Fitting a minibinder to an archaeal Aha1-like protein

Our starting design is a 77-residue minibinder that lays its second and third helices across the beta strands of its target, an Activator of Hsp90 ATPase homologue 1/2-like C-terminal domain-containing protein from Archaea. All structures and binding effects here are inferred by computation, not observed in experiments.

Target sequence: MAMSRPNLELVETARDRITIVADFPQLSPALLFDFWTSIDLLKKWWPPAAELQPELGGTYHFSWPKQDWHLRGKFSMFDRGKTLGFTWKWDHESIDVTRVTLLFHPMPNGGTKLTLLHEGYSKNSEAKKTRDEHIEGWTFFLRKLQEQGQEPKSLPS

Starting design: MTVKEKALEAFSQYKKGEISFKEFRDKLVDVLHEAGSIILKKDNDEETIDLAYSLSRLLSDPDGEEEMVEYFEKLAQ

On binder helix 2, Val29 and Leu32 cover a patch around target Met77, while His33, Ser37 and Leu40 gather around target His105. Helix 3 reaches target Arg17, Arg99, Thr101 and Glu119, and the loop between the helices reaches target Glu9. Every mutation is in the binder, and each mutant is compared with the parent, the best design so far. A mutation is carried forward only when its mutant becomes the parent.

Gly36, on helix 2, only grazes target Leu103, His105 and Thr115. What does Gly36→Ile do?

Prediction: The modelled interaction gets weaker. Ile36 rests against target Leu103, Thr115 and Leu117, but binder Val29 and Leu32 both leave target Met77. Making room for a side chain may disturb the seating of the helix.

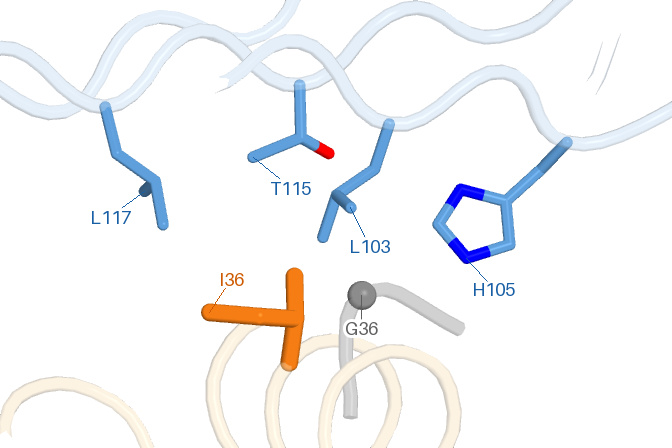
Gly36→Ile beside target Leu103, His105, Thr115 and Leu117, with the old residue in gray, the new in orange and the target's in blue. Each close-up shows one of several predicted models, with close polar atoms joined by dashes; a bond that most other predictions lack is treated as absent in the text.

What about Gly36→Ala, which adds only a methyl group beside those same target residues?

Prediction: The modelled interface deteriorates sharply. Ala36 meets target Thr115, and the same contacts with target Met77 disappear. Glycine seems to let the helix lie close, though the contacts do not explain why alanine fares worse than isoleucine.

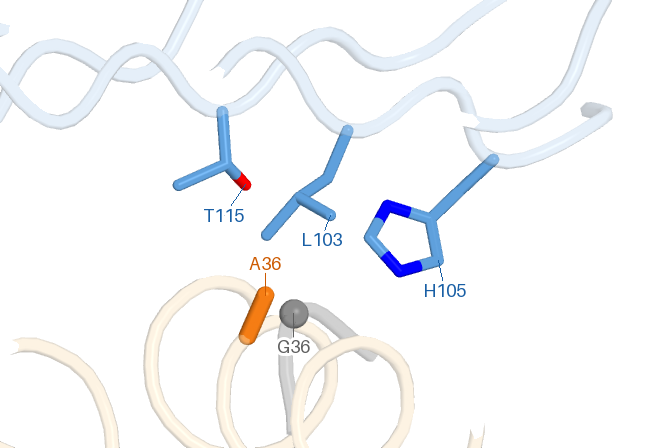
Gly36→Ala with target Leu103, His105 and Thr115.

Binder Phe21 has no lasting contact with the target, whereas Tyr53, on helix 3, lies against target Arg17, Leu117 and Glu119 and hydrogen-bonds to Thr19 and the Ile18 backbone. What follows from Phe21→Tyr with Tyr53→Gln?

Prediction: The pair is predicted to be very harmful. Gln53 keeps the tyrosine's contacts and Tyr21 finds no stable partner. Elsewhere some packing is gained, but binder Val29 loses target Thr83, and binder Asp30 its salt bridge to target Lys82. Helix 2 may have moved, and neither mutation can be blamed alone.

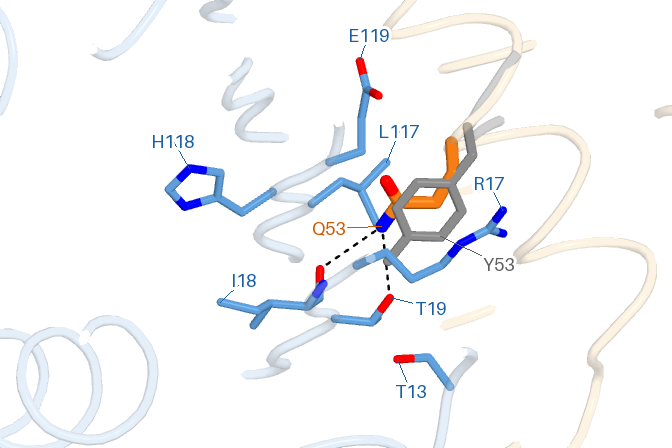
Tyr53→Gln with target Arg17, Ile18, Thr19, Leu117 and Glu119.

Arg57, on helix 3, uses its backbone to hydrogen-bond to target Glu119. How does Arg57→Tyr fare?

Prediction: The modelled interface deteriorates. Tyr57 leans on target Arg99, but the backbone bond is gone. A flexible, positive side chain may suit the neighborhood of the glutamate better than a rigid ring.

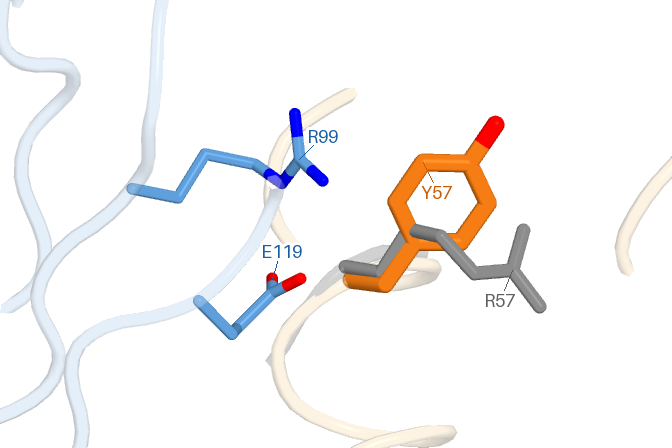
Arg57→Tyr with target Arg99 and Glu119.

Binder Leu32 nestles against target Met77, Thr101 and Leu103. What if Leu32→Glu is combined with Arg57→His, at the position bonded to target Glu119?

Prediction: The modelled interaction gets much weaker, and the binder can no longer be placed reliably. Burying a charge in a largely nonpolar patch is a plausible cause, but the histidine may also contribute.

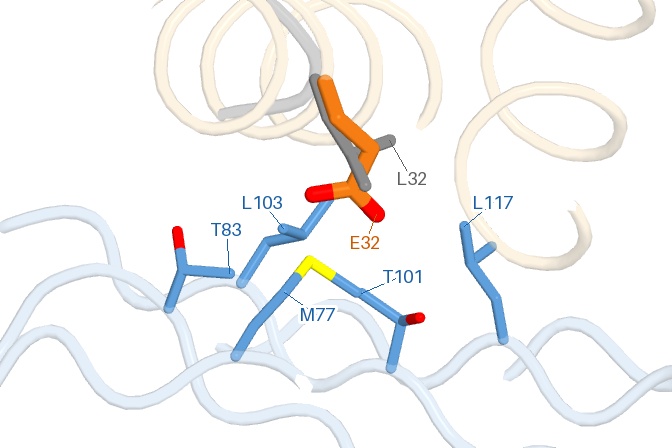
Leu32→Glu, with the mutant laid onto the parent's pose, near target Met77, Thr101 and Leu103.

Ser60, on helix 3, sits against target Arg99. What do you expect from Ser60→Arg?

Prediction: This is predicted to be very harmful. Arg60 hydrogen-bonds to target Ser76, Thr101 and the Val100 backbone, but brings its positive charge close to Arg99, and binder Val29 and Leu59 lose target Met77. Repulsion and lost packing probably outweigh the new bonds.

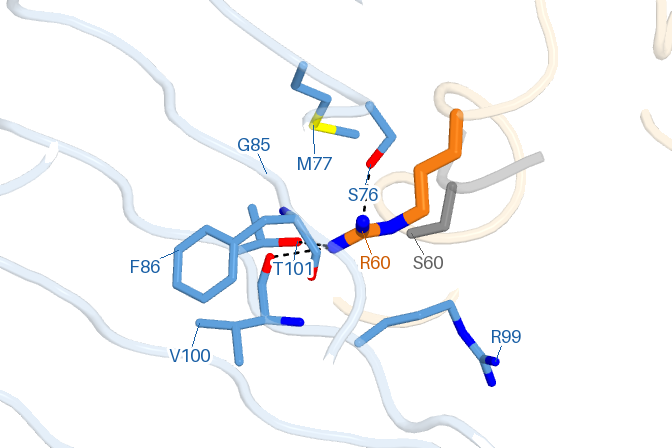
Ser60→Arg with target Ser76, Met77, Arg99, Val100 and Thr101.

Return to Leu32 and its patch of target Met77, Thr101 and Leu103. What does Leu32→Ser do?

Prediction: The modelled interaction gets weaker. Ser32 merely brushes target Leu103. A small polar side chain is probably poor cover for this greasy surface.

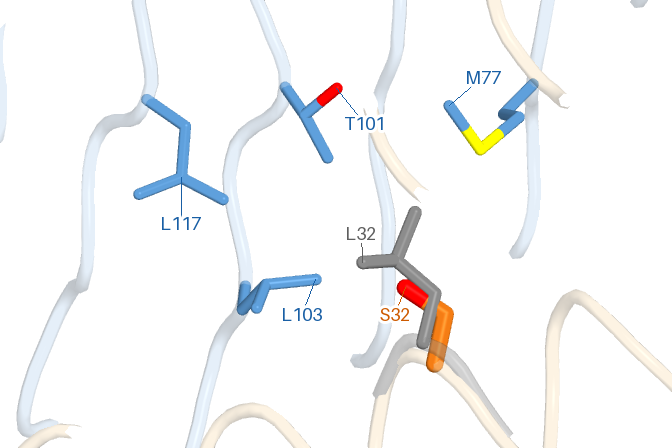
Leu32→Ser with target Met77, Thr101 and Leu103.

Binder His33 lies against target Lys82 and His105, hydrogen-bonds to the backbones of Lys82 and Phe104, and bonds to His105 through its own backbone. How does His33→Lys compare?

Prediction: The modelled interface deteriorates. Lys33 makes only glancing contacts, and binder Val29 lets go of target Met77 and Thr83. The compact ring, able to donate and accept hydrogen bonds, seems to fit where a long cation does not.

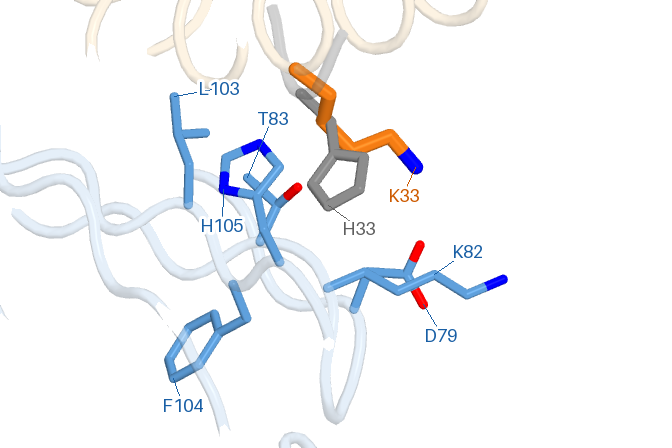
His33→Lys with target Lys82, Phe104 and His105.

In the binder's loop, Lys42 forms a salt bridge with target Glu9. What happens with Lys42→Asn?

Prediction: The modelled interaction gets far weaker. Asn42 has no consistent partner, and the binder sits differently on the target. The charge pair may help set its orientation.

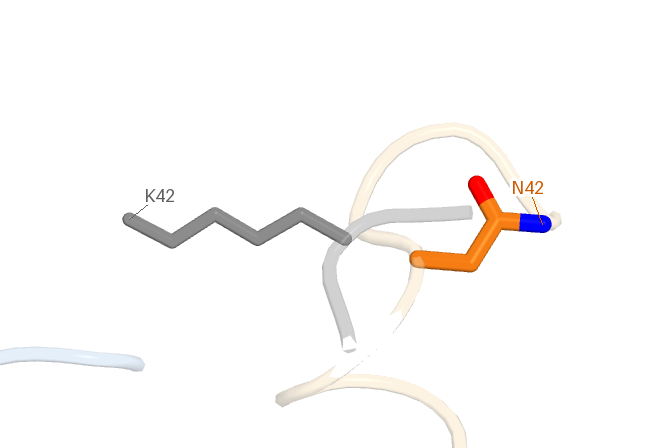
Lys42→Asn, with the parent laid onto the new pose and no target residue near enough to draw.

Leu40, on helix 2, touches target Val21, His105 and Lys113. What comes of moving the side chain's branch with Leu40→Ile?

Prediction: The modelled interface improves, and this mutant becomes the parent. Ile40 keeps target His105 and Lys113 but loses Val21. Its shape may fit more comfortably, although the contacts alone do not explain the gain.

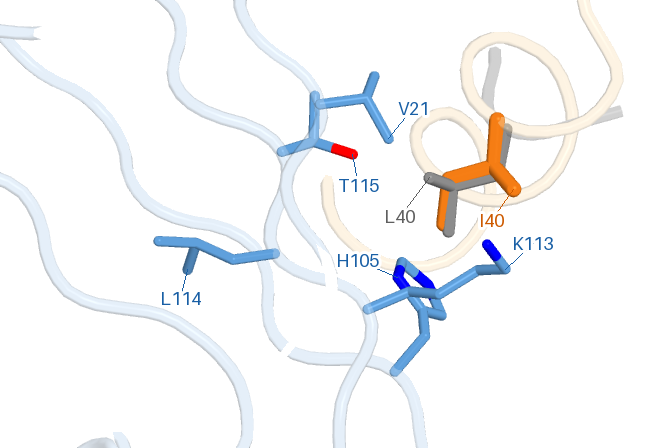
Leu40→Ile with target Val21, His105 and Lys113.

Consider Ser60 again, next to target Arg99. What does Ser60→Asn do?

Prediction: The modelled interaction gets stronger, so Asn60 joins Ile40 in the parent. It fits against target Ser76, Gly85 and Arg99 and hydrogen-bonds to Ser76, Thr101 and the Phe86 backbone. A neutral amide apparently reaches these polar groups without arginine's bulk or charge.

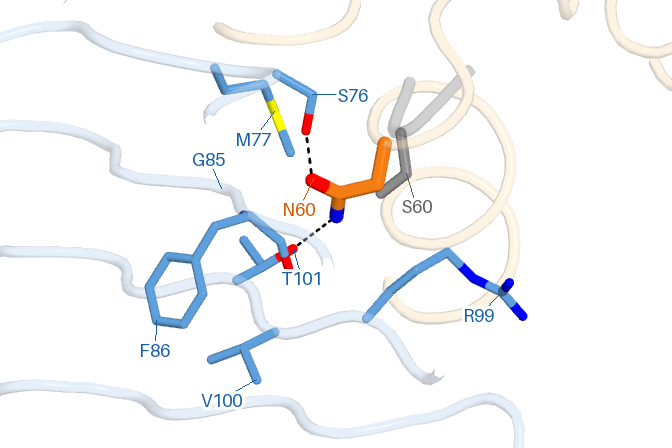
Ser60→Asn with target Ser76, Gly85, Phe86, Arg99 and Thr101.

Asp43, in the binder's loop, has no regular target partner, and Ile49, on helix 3, just skims target Arg17. What about Asp43→Leu with Ile49→Leu?

Prediction: The pair is predicted to be helpful, and both enter the parent. Leu43 settles on target Val11, while Leu49 grazes target Thr19. Binder Ser56 gains a hydrogen bond to target Glu119, although Asp30 loses its salt bridge to target Lys82 and Asn60 a bond to target Ser76. The new nonpolar contact is a plausible reason, but the two mutations cannot be separated.

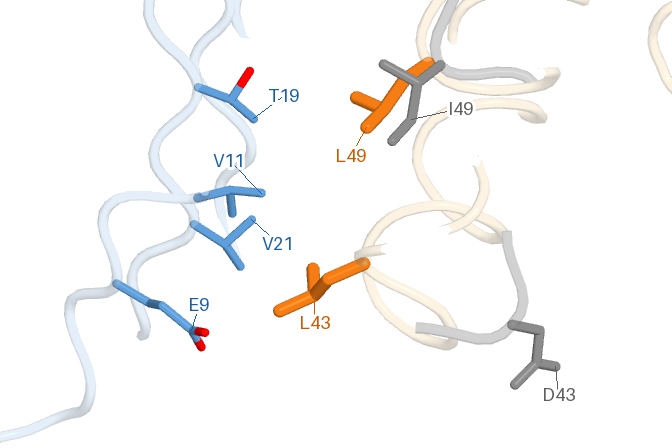
Asp43→Leu and Ile49→Leu, with the parent laid onto the new pose, near target Glu9, Val11, Thr19 and Val21.

Ser56, on helix 3, now hydrogen-bonds to target Thr101 and Glu119. How does Ser56→Glu turn out?

Prediction: The modelled interface deteriorates badly. Glu56 presses against target Thr101, Leu117 and Glu119 without either hydrogen bond, and several bonds elsewhere break. Placing a negative charge beside that target glutamate is the likely problem.

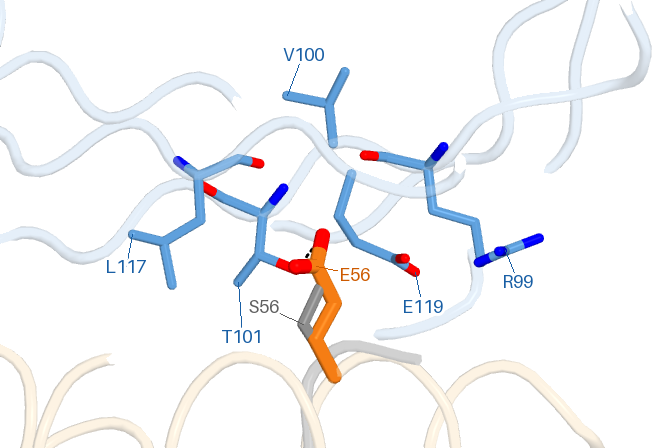
Ser56→Glu with target Thr101, Leu117 and Glu119.

Asp50, on helix 3, makes a salt bridge with target Arg17. What does lengthening it by Asp50→Glu do?

Prediction: The modelled interaction is about the same, and the parent stays. Glu50 keeps the bridge, suggesting that either length can deliver the charge.

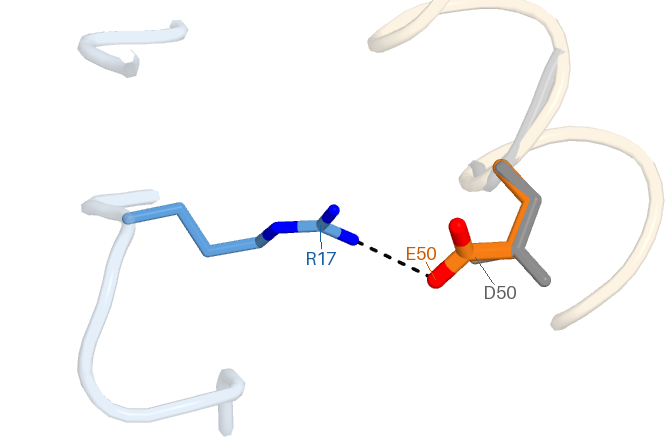
Asp50→Glu with target Arg17.

Binder Tyr53 still spans target Arg17, Leu117 and Glu119, with bonds to Ile18 and Thr19. What do you expect from Tyr53→Ser?

Prediction: It is predicted to be harmless, with no clear gain, so the parent keeps tyrosine. Ser53 touches target Arg17 and hydrogen-bonds to Glu119. Binder Ile40, Leu49 and Ser56 gain packing against target Val21, Val11 and Leu117 respectively, which may offset the missing ring and the hydrogen bonds lost.

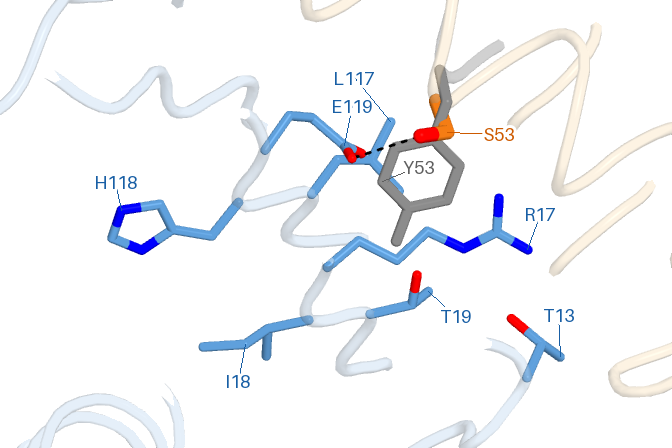
Tyr53→Ser with target Arg17, Ile18, Thr19, Leu117 and Glu119.

Binder Arg57 has its backbone bond to target Glu119. What happens with Arg57→Lys?

Prediction: The modelled interface holds about level, and arginine stays. Lys57 makes the same bond, consistent with a preference for a flexible, positive side chain over tyrosine.

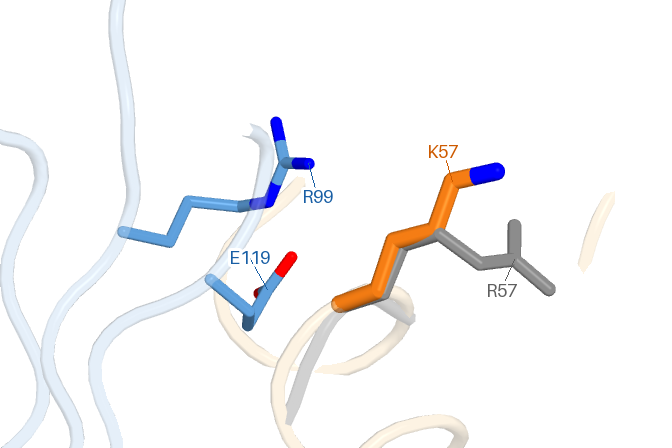
Arg57→Lys with target Arg99 and Glu119.

Binder Leu32 still covers target Met77, Thr101 and Leu103. How does Leu32→Val fare?

Prediction: The modelled interaction hardly changes, and leucine is retained. Val32 only lightly meets target Met77 and Leu103. Since serine also makes little contact yet is predicted to be harmful, nonpolar character may matter more here than size.

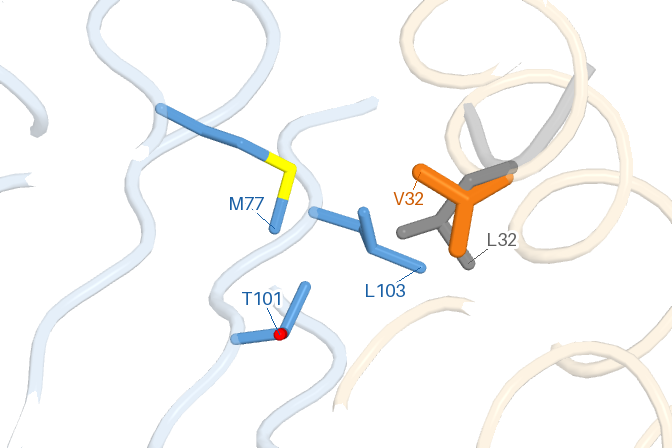
Leu32→Val with target Met77, Thr101 and Leu103.

Arg25, on helix 2, hydrogen-bonds to the backbone of target Ser76, while Tyr53 lies among target Arg17, Leu117 and Glu119. What follows from Arg25→Ala with Tyr53→Glu?

Prediction: The modelled interaction gets much weaker. The binder shifts, neither new residue holds a contact, and binder Leu43 leaves target Val11. Losing the arginine's bond or bringing an acid near target Glu119 could be responsible, and this mutant cannot tell us which.

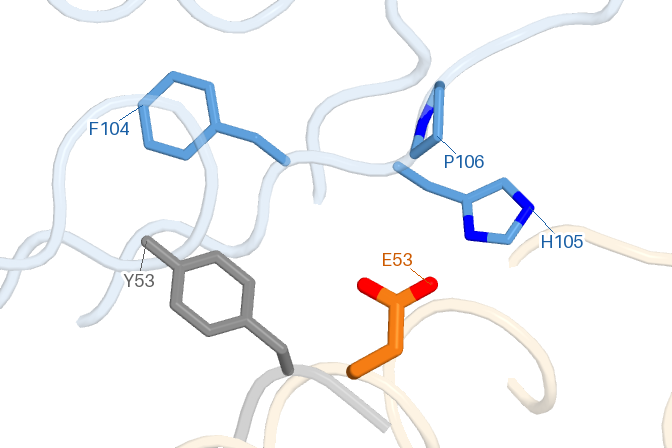
Tyr53→Glu, with the parent laid onto the new pose, shown with target Phe104, His105 and Pro106.

The best design overall carries Leu40→Ile, Asp43→Leu, Ile49→Leu and Ser60→Asn. Its modelled interaction is far stronger than the starting design's, and its interface is predicted with confidence.

Final design: MTVKEKALEAFSQYKKGEISFKEFRDKLVDVLHEAGSIIIKKLNDEETLDLAYSLSRLLNDPDGEEEMVEYFEKLAQ

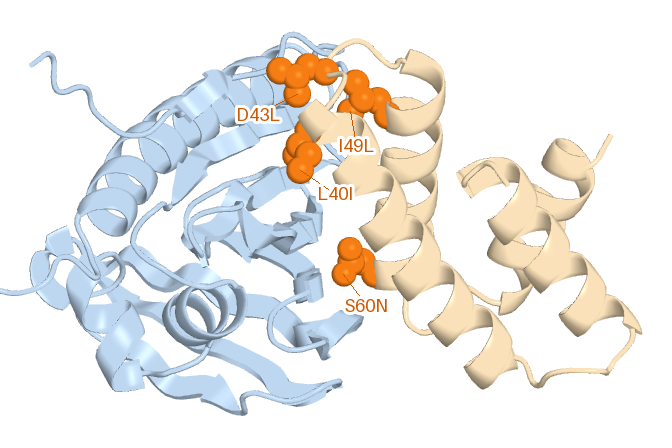
The final complex, with the target pale blue, the binder pale orange and the side chains that differ from the start as orange spheres.

So what does this target want from a binder? On helix 2, the predictions favor leucine or valine at 32, histidine at 33, glycine at 36 and isoleucine at 40. Binder Val29 and Leu59 help cover target Met77, and losing contact with that methionine recurs among mutants predicted to be weaker. In the loop, they favor lysine at 42, and leucine at 43 together with leucine at 49 on helix 3.

Along helix 3, they favor either acid at 50 for target Arg17, serine at 56, arginine or lysine at 57, and a neutral amide at 60. Position 53 accepts serine as well as tyrosine, so a residue with many contacts need not be essential. The predictions argue against adding a side chain at 36, making 32 polar, or placing like charges together, whether an acid at 56 beside target Glu119 or a base at 60 beside target Arg99.